Tuning a nanobody against a marsupial peptidylprolyl isomerase

The surface this nanobody covered on its target, a peptidylprolyl isomerase from Metatheria, was a pocket of aromatic and aliphatic side chains with charged residues and loops around the rim. None of these binders was made or assayed, and every structure and outcome was computed.

Target sequence: MGVEIETISPGDGRTFPKKGQTCVVHYTGMLQNGKKFDSSRDRNKPFRFKIGRQEVIKGFEDGTAQMSLGQRAKLTCTPDVAYGATGHPGVIPANATLIFDVELLRSCRSQPDVHKPGPSPPAAGDPASSSLLTWN

Starting nanobody (VHH): QVQLVESGGGLVQPGGSLRLSCVDSRSILWLYHVNWYRQAPGKERELVAALSLYGDTYYADSVKGRFTISRDNAKNTVYLQMRDLKPEDTAVYYCNLKGILRKDRGPWGQGTQVTVSS

In silico complex, binder last:
Amino acid sequence: MGVEIETISPGDGRTFPKKGQTCVVHYTGMLQNGKKFDSSRDRNKPFRFKIGRQEVIKGFEDGTAQMSLGQRAKLTCTPDVAYGATGHPGVIPANATLIFDVELLRSCRSQPDVHKPGPSPPAAGDPASSSLLTWN
Amino acid sequence: QVQLVESGGGLVQPGGSLRLSCVDSRSILWLYHVNWYRQAPGKERELVAALSLYGDTYYADSVKGRFTISRDNAKNTVYLQMRDLKPEDTAVYYCNLKGILRKDRGPWGQGTQVTVSS
Repeated sequence: MGVEIETISPGDGRTFPKKGQTCVVHYTGMLQNGKKFDSSRDRNKPFRFKIGRQEVIKGFEDGTAQMSLGQRAKLTCTPDVAYGATGHPGVIPANATLIFDVELLRSCRSQPDVHKPGPSPPAAGDPASSSLLTWN
Repeated sequence: QVQLVESGGGLVQPGGSLRLSCVDSRSILWLYHVNWYRQAPGKERELVAALSLYGDTYYADSVKGRFTISRDNAKNTVYLQMRDLKPEDTAVYYCNLKGILRKDRGPWGQGTQVTVSS
């Protein structure tokens, strides 16, 4: 059990995230029955995380690490690489398999920007995108 | 700057009601999953209620039927309506924003004290 990756659109096939880099993605997360539980596309704000830092669930990190720049893929994460028997109360049931539609927009070595609004799919009009919600 | 400000706590008799508020000056509160936690002295913080980005709610078993989470997007405010309060509800209550993918919590405010005693 783990993460299964199915390509939706190919990437460059050669630029892969490396430990310590910041990945910038859009994603939509769904339960197996198709119910959406989260989406960066709905927020119109790309999601950022440092790969290799265990900032996100294991299946998402491991799946994204196998994606090349520009790739869009469906990640299927079994409970052991997601939230296991505990789930995430209010959002993810116990023993849930999660499905993510992920697009790898960028990976870069610099520390995440301290929330300066960017031109890539903007969180338009967010002047203090911010120390944000303090993404420490 | 992120500013999560909790308010509405106080001293109340058993069986009473309070409504807690959580305000975010950045006007993005409804774009994230919102959680209310509480921490009683000597205990770990526990999740009390959650409101997902898409309107799903969660309540801890100890507060089901007594607490209601809601939001008012026009005021950038999330509420926790607490009814039929009991002494075991005594705690500092915190709100925070959380994405599902991140394991770490967002920033914590100072919290608001709720004390239920005769």

Numbering runs sequentially along each chain and follows no antibody scheme. At the start, the binder's CDR3 reached into the pocket, CDR1 lay against target Phe37 and Arg43, and CDR2 met the target's Lys35 to Asp42 stretch and Pro89 loop. Each candidate was built on the running best.

1. Swapped into the starting design, Leu101Asp+Gly106Pro impaired predicted binding. In CDR3, Leu101 had nestled among target Tyr27, Phe47, Val56, Ile57, Phe60 and Phe100, while Gly106 had no stable partner. The variant could not be placed reliably. Burying a carboxylate in that greasy pocket was probably costly, though the proline may have contributed.

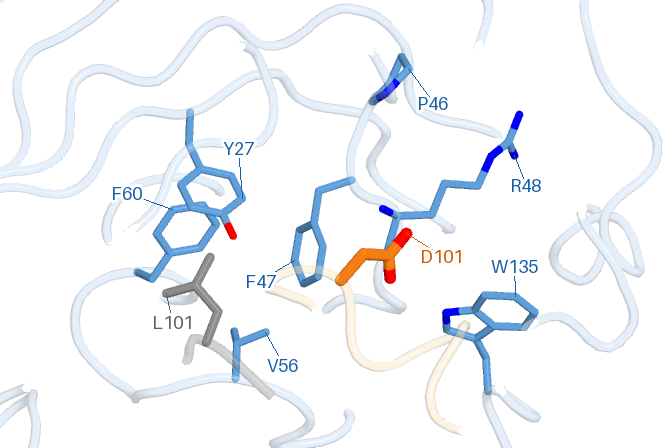
Leu101Asp laid onto the earlier pose near target Tyr27, Phe47, Val56 and Phe60, with the old side chain gray, the new one orange and target residues blue. Dashes in these pictures mark polar contacts in a single prediction; the description keeps to bonds found in a majority of the models.

2. In silico, the affinity of His33Lys+Ser52Pro declined relative to the running best. His33 in CDR1 had hydrogen-bonded to the backbone of target Phe37, and Ser52 in CDR2 had grazed target Val91. No dependable pose emerged, so a lost bond and a distorted CDR2 were both possible causes.

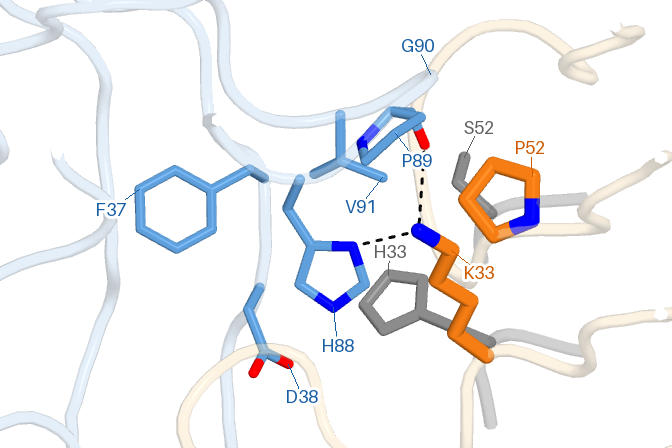
His33Lys+Ser52Pro with target Phe37, Asp38 and His88 through Val91.

3. Trp30Arg+Gly99Asp was predicted to strengthen binding and was carried forward. Position 30 in CDR1 made no lasting contact either way. In CDR3, Asp99 added packing against target Phe47, but sat near the like charge of target Asp38, and binder Tyr54 lost its hydrogen bond to target Asp42. These mixed contacts did not readily explain the gain.

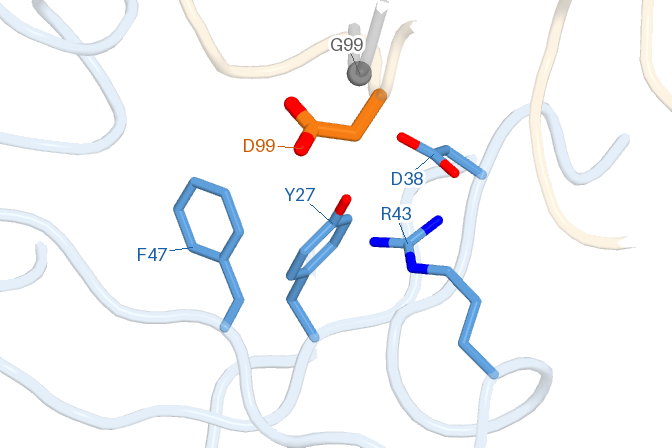
Gly99Asp with target Tyr27, Asp38, Arg43 and Phe47.

4. As modelled, Asp104Arg looked like neither a better nor a worse binder, and it was not kept. Asp104 in CDR3 had only brushed target Glu55, and arginine found no regular partner, so reversing the charge earned no salt bridge.

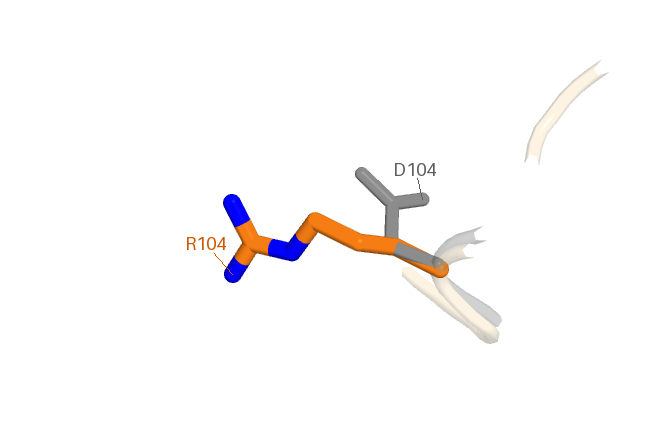
Asp104Arg, with no target residue near enough to draw.

5. Introduced into the running best, Leu31Arg+Tyr54Asp impaired computed binding. Arg31 in CDR1 still rested on target Arg43 and added a hydrogen bond to the target's Asp42 backbone. Asp54 in CDR2 traded packing on target Lys36 and Phe37 for a salt bridge to target Lys35, and binder Asp99 paired with target Arg43. The new polar contacts may have been worth less than the lost ring.

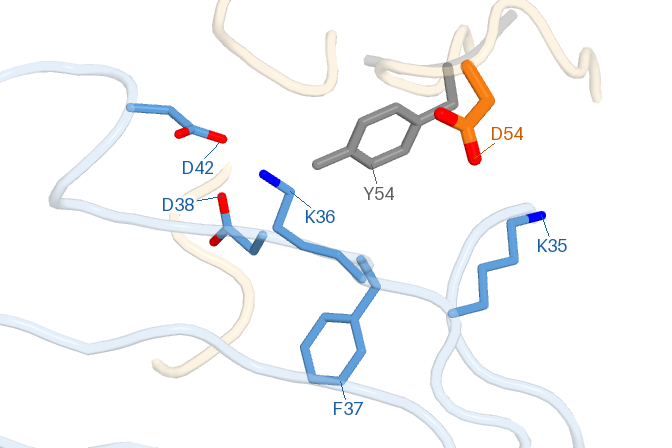
Tyr54Asp with target Lys35, Lys36, Phe37, Asp38 and Asp42.

6. The predicted affinity of Lys98Asp+Asp104Tyr improved, making it the running best. In CDR3, Lys98 had hardly reached target His88, whereas Asp98 packed against it and formed a hydrogen bond, a natural pairing of carboxylate and imidazole. Tyr104 lay against target Glu55. Either could have offset the backbone hydrogen bond that binder Ile100 lost to target Asp38.

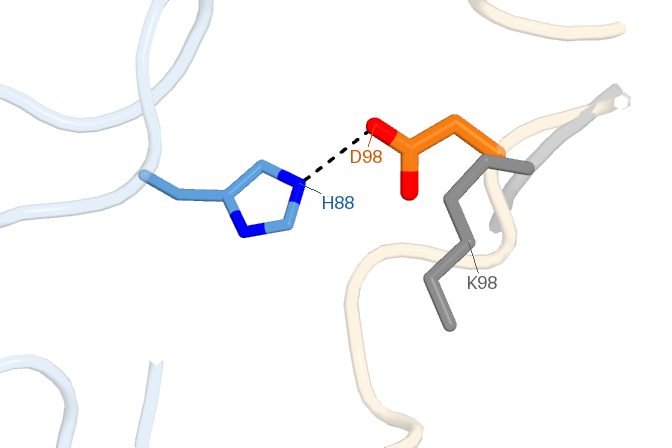
Lys98Asp beside target His88, with the old binder laid onto the new pose.

7. Tyr54Ile+Arg102Pro was predicted to weaken binding severely. Arg102 in CDR3 had packed against target Phe47, hydrogen-bonded to the target's Arg48 backbone and formed a salt bridge with target Glu55. Proline can supply neither polar interaction, and isoleucine removed the ring that had covered target Lys36 and Phe37. With no trustworthy pose, these causes remained inferences.

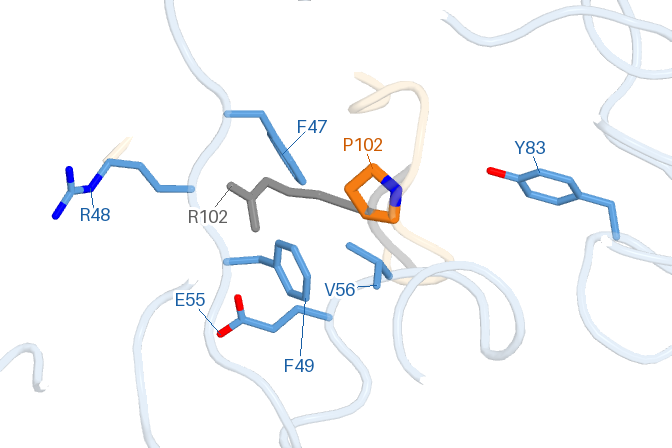
Arg102Pro with target Phe47, Arg48, Phe49 and Glu55.

8. Lys103Arg+Arg105Pro looked like a better binder in the model and was adopted. Arg103 kept lysine's backbone hydrogen bond to target Glu55 and its packing on target Glu55 and Val56. Pro105 gave up a hydrogen bond to target His88. The pose shifted, bringing binder Tyr32 onto target Trp135 and restoring binder Tyr54's contacts with target Asp38 and Asp42. Proline may have stiffened CDR3 usefully, but neither mutation was tried alone.

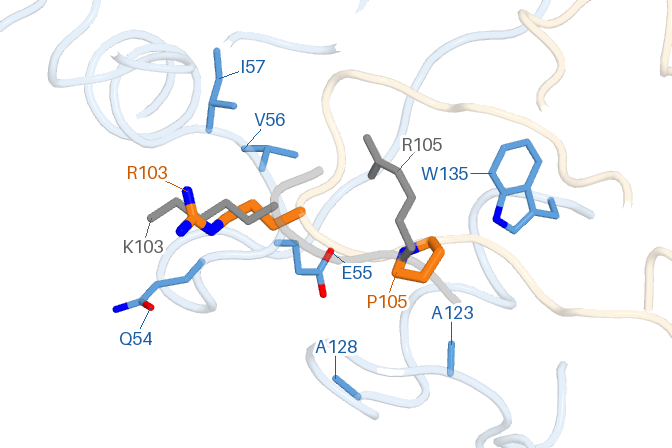
Lys103Arg+Arg105Pro with target Gln54, Glu55, Val56, Ile57 and Trp135.

9. Swapped in together, Tyr54Phe+Asp99Leu left predicted binding about the same and was set aside. Phe54 still covered target Lys36 and Phe37 but lacked the hydroxyl that bonded to target Asp42. In a shifted pose, Leu99 leaned on target Phe47 and removed the repulsion with target Asp38. Either the effects cancelled or both were small.

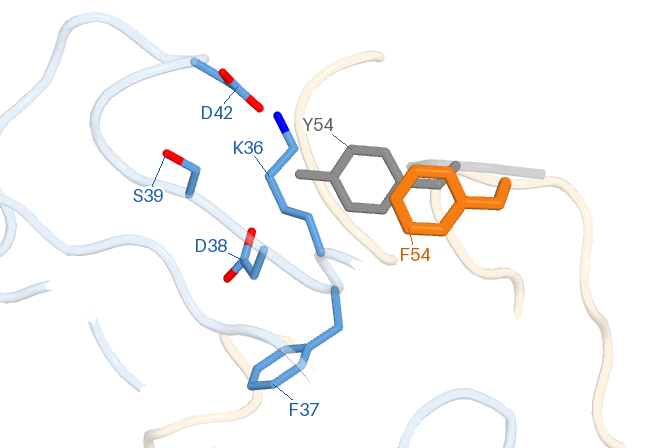
Tyr54Phe with target Lys36, Phe37, Asp38, Ser39 and Asp42.

10. For Asp99Ser+Pro105Leu, computed affinity declined. Ser99 only skimmed target Tyr27, Asp38 and Arg43, and Leu105 found no consistent contact. As the binder moved, its residues 32, 97, 99 and 107 came off target Trp135. Any relief of charge repulsion was apparently outweighed, perhaps by the loss of proline's constraint.

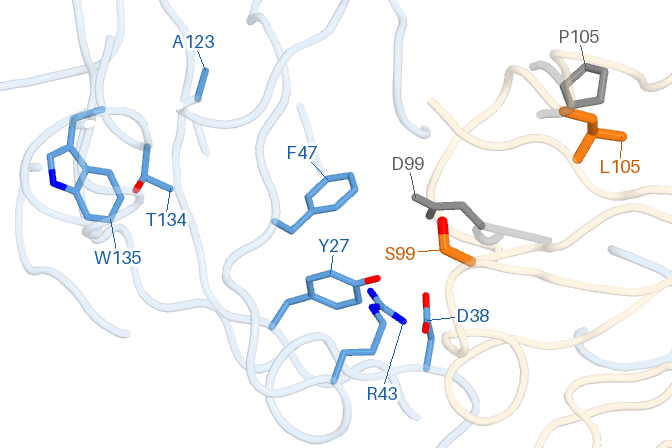
Asp99Ser+Pro105Leu with target Tyr27, Asp38, Arg43 and Trp135.

11. Arg102Ser+Tyr104Phe was predicted to weaken binding. Phe104 lay on target Glu55 as tyrosine had, but the short Ser102 lost the salt bridge to that glutamate and the contacts with target Phe47 and Arg48. The pose also changed. The missing arginine was the likelier cause, though it was not isolated.

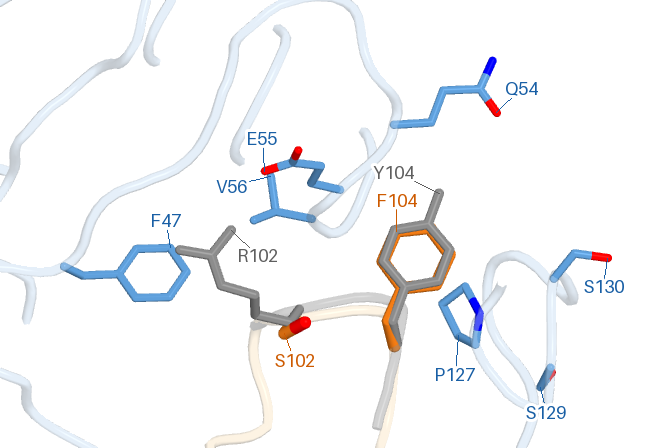
Arg102Ser+Tyr104Phe with target Phe47, Gln54, Glu55 and Val56.

12. Leu101Phe+Tyr104His looked like a far worse binder in the prediction. Phe101 still occupied the pocket, but the pose shifted and its backbone hydrogen bond with target Ile57 disappeared. His104 lost the packing on target Glu55. The phenyl ring may have been too bulky to let CDR3 seat properly, although histidine could share the blame.

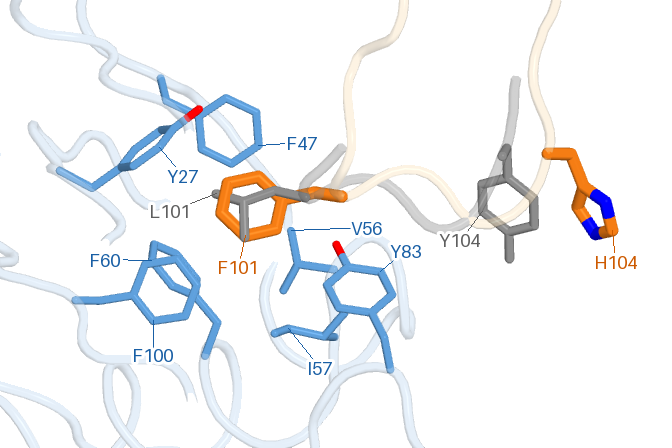
Leu101Phe+Tyr104His with target Tyr27, Phe47, Ile57, Phe60 and Phe100.

13. Placed in the running best, His33Val sharply impaired modelled binding. Valine touched target Val91, but its side chain could not hydrogen-bond to the target's Phe37 backbone, and the binder shifted. This single mutation suggested that hydrophobic contact was a poor substitute for that bond.

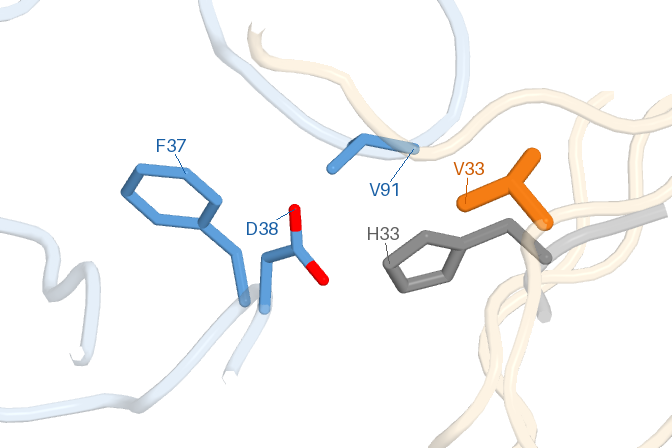
His33Val with target Phe37, Asp38 and Val91.

14. In silico, the affinity of Tyr54Asp+Ile100Leu fell below that of the running best. Leu100 in CDR3 reproduced isoleucine's packing on target Phe37, Asp38, His88 and Val91 and its backbone bond to target Tyr83. In an altered pose, Asp54 again exchanged the ring's contacts for a salt bridge with target Lys35, making it the more plausible cause.

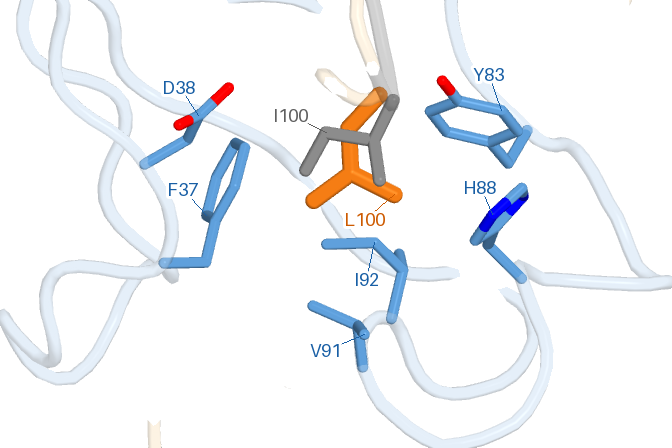
Ile100Leu with target Phe37, Asp38, Tyr83, His88 and Val91.

15. Leu53Pro was predicted to strengthen binding and was kept. Leu53 in CDR2 had scarcely met target Asp38, and proline made no persistent contact. The pose adjusted so that binder Tyr58 packed against target Gly90, while some packing on target Trp135 and His88 was lost. The benefit was presumably indirect, perhaps through the shape of CDR2.

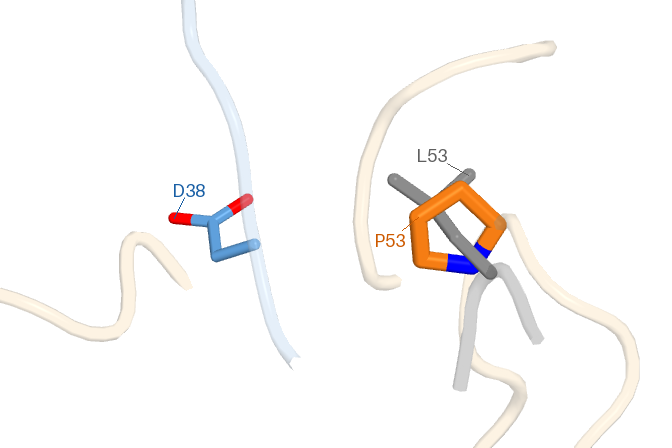
Leu53Pro with target Asp38.

16. As modelled, His33Ile looked like a much poorer binder than the running best. By now His33 both touched target Val91 and bonded to the target's Phe37 backbone. Isoleucine kept only the packing and the pose moved, which again pointed to the hydrogen bond.

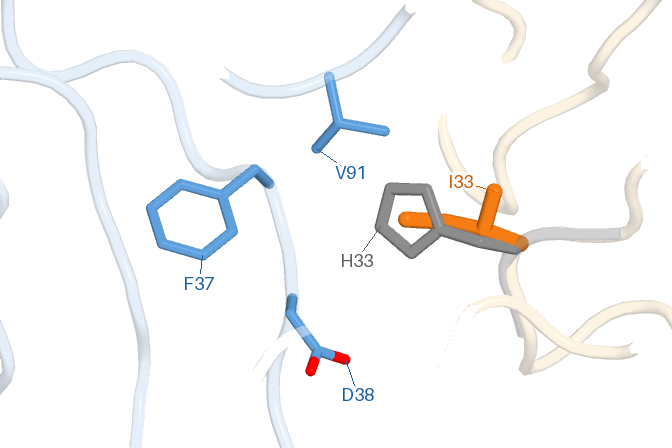
His33Ile with target Phe37, Asp38 and Val91.

17. Swapped into the running best, Tyr54Arg+Tyr58Asp impaired predicted binding. Arg54 held none of tyrosine's contacts, and Asp58 left target Pro89 while staying on target Gly90. The shifted binder gained packing on target Trp135 but lost the salt bridge from its Asp56 to target Lys35. Removing both rings probably loosened CDR2's grip.

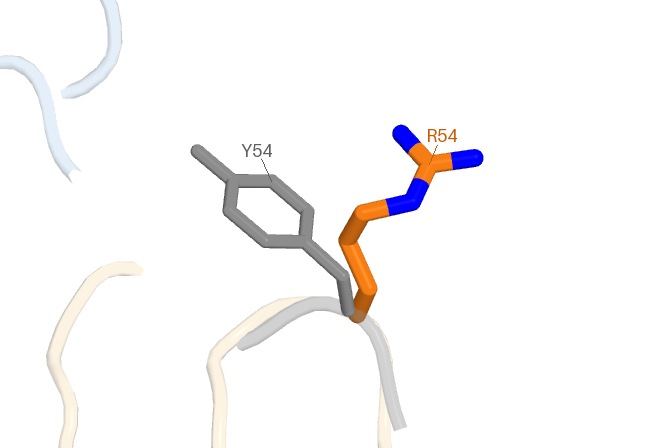
Tyr54Arg, with the old binder laid onto the new pose and no target residue near enough to draw.

18. The computed affinity of Tyr32Trp+Gly106Ser improved over the running best, and both mutations were retained. Trp32 in CDR1 rested on target Arg43 as tyrosine had, and position 106 in CDR3 still had no stable partner. A larger ring may suit arginine better, but the contacts did not reveal the reason.

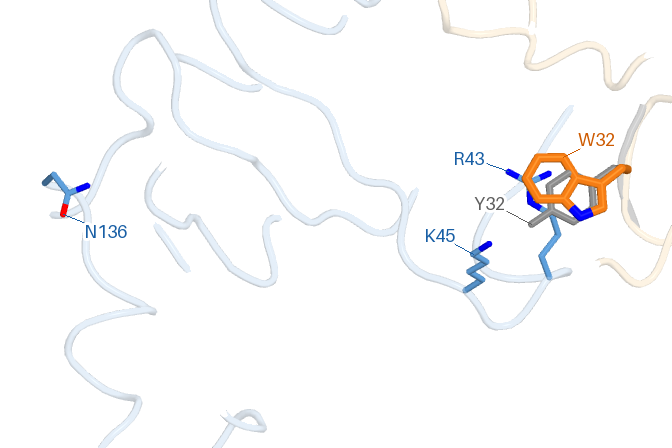
Tyr32Trp with target Arg43, Lys45 and Asn136.

The best design overall was candidate 18, carrying Trp30Arg+Tyr32Trp+Leu53Pro+Lys98Asp+Gly99Asp+Lys103Arg+Asp104Tyr+Arg105Pro+Gly106Ser. It was predicted to bind far better than the start, with a confidently modelled interface.

Final sequence: QVQLVESGGGLVQPGGSLRLSCVDSRSILRLWHVNWYRQAPGKERELVAALSPYGDTYYADSVKGRFTISRDNAKNTVYLQMRDLKPEDTAVYYCNLDDILRRYPSPWGQGTQVTVSS

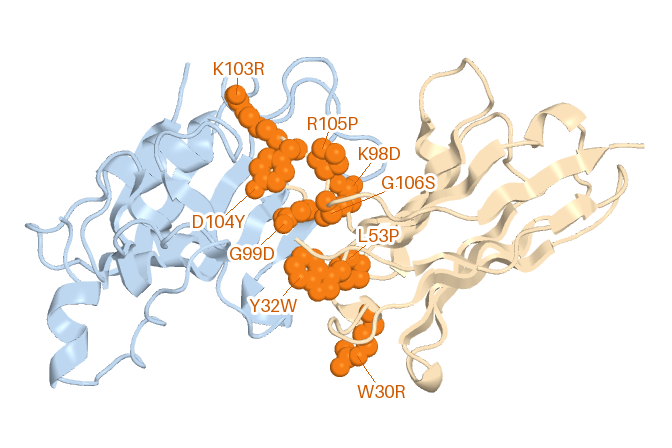
The whole final complex, with the target pale blue, the binder pale orange and side chains that differ from the start as orange spheres.

Taken together, the predictions favored a CDR3 with aliphatic side chains at the pocket: Leu101 among the target's aromatics, and Ile100 against target Phe37 and Val91. Backbone hydrogen bonds from binder positions 100, 101 and 103 tied the loop to target Tyr83, Ile57 and Glu55, respectively. At the rim they favored a long, positive Arg102 reaching target Glu55, a hydrogen-bonding His33 at the target's Phe37 backbone, and an aromatic ring at binder position 54 over target Lys36 and Phe37.

Asp98 at target His88, Tyr104 at target Glu55 and Trp32 at target Arg43 each arrived in a favorable pair, so their individual worth stayed uncertain. Proline was favored off the main contacts, on its own at binder position 53 and in a pair at 105.

The clearest thing to avoid in these predictions was an aliphatic replacement for binder His33. Paired mutations also argued against charge or extra bulk at 101, losing arginine at 102, and trading the CDR2 tyrosines for charged residues, even when a new salt bridge appeared.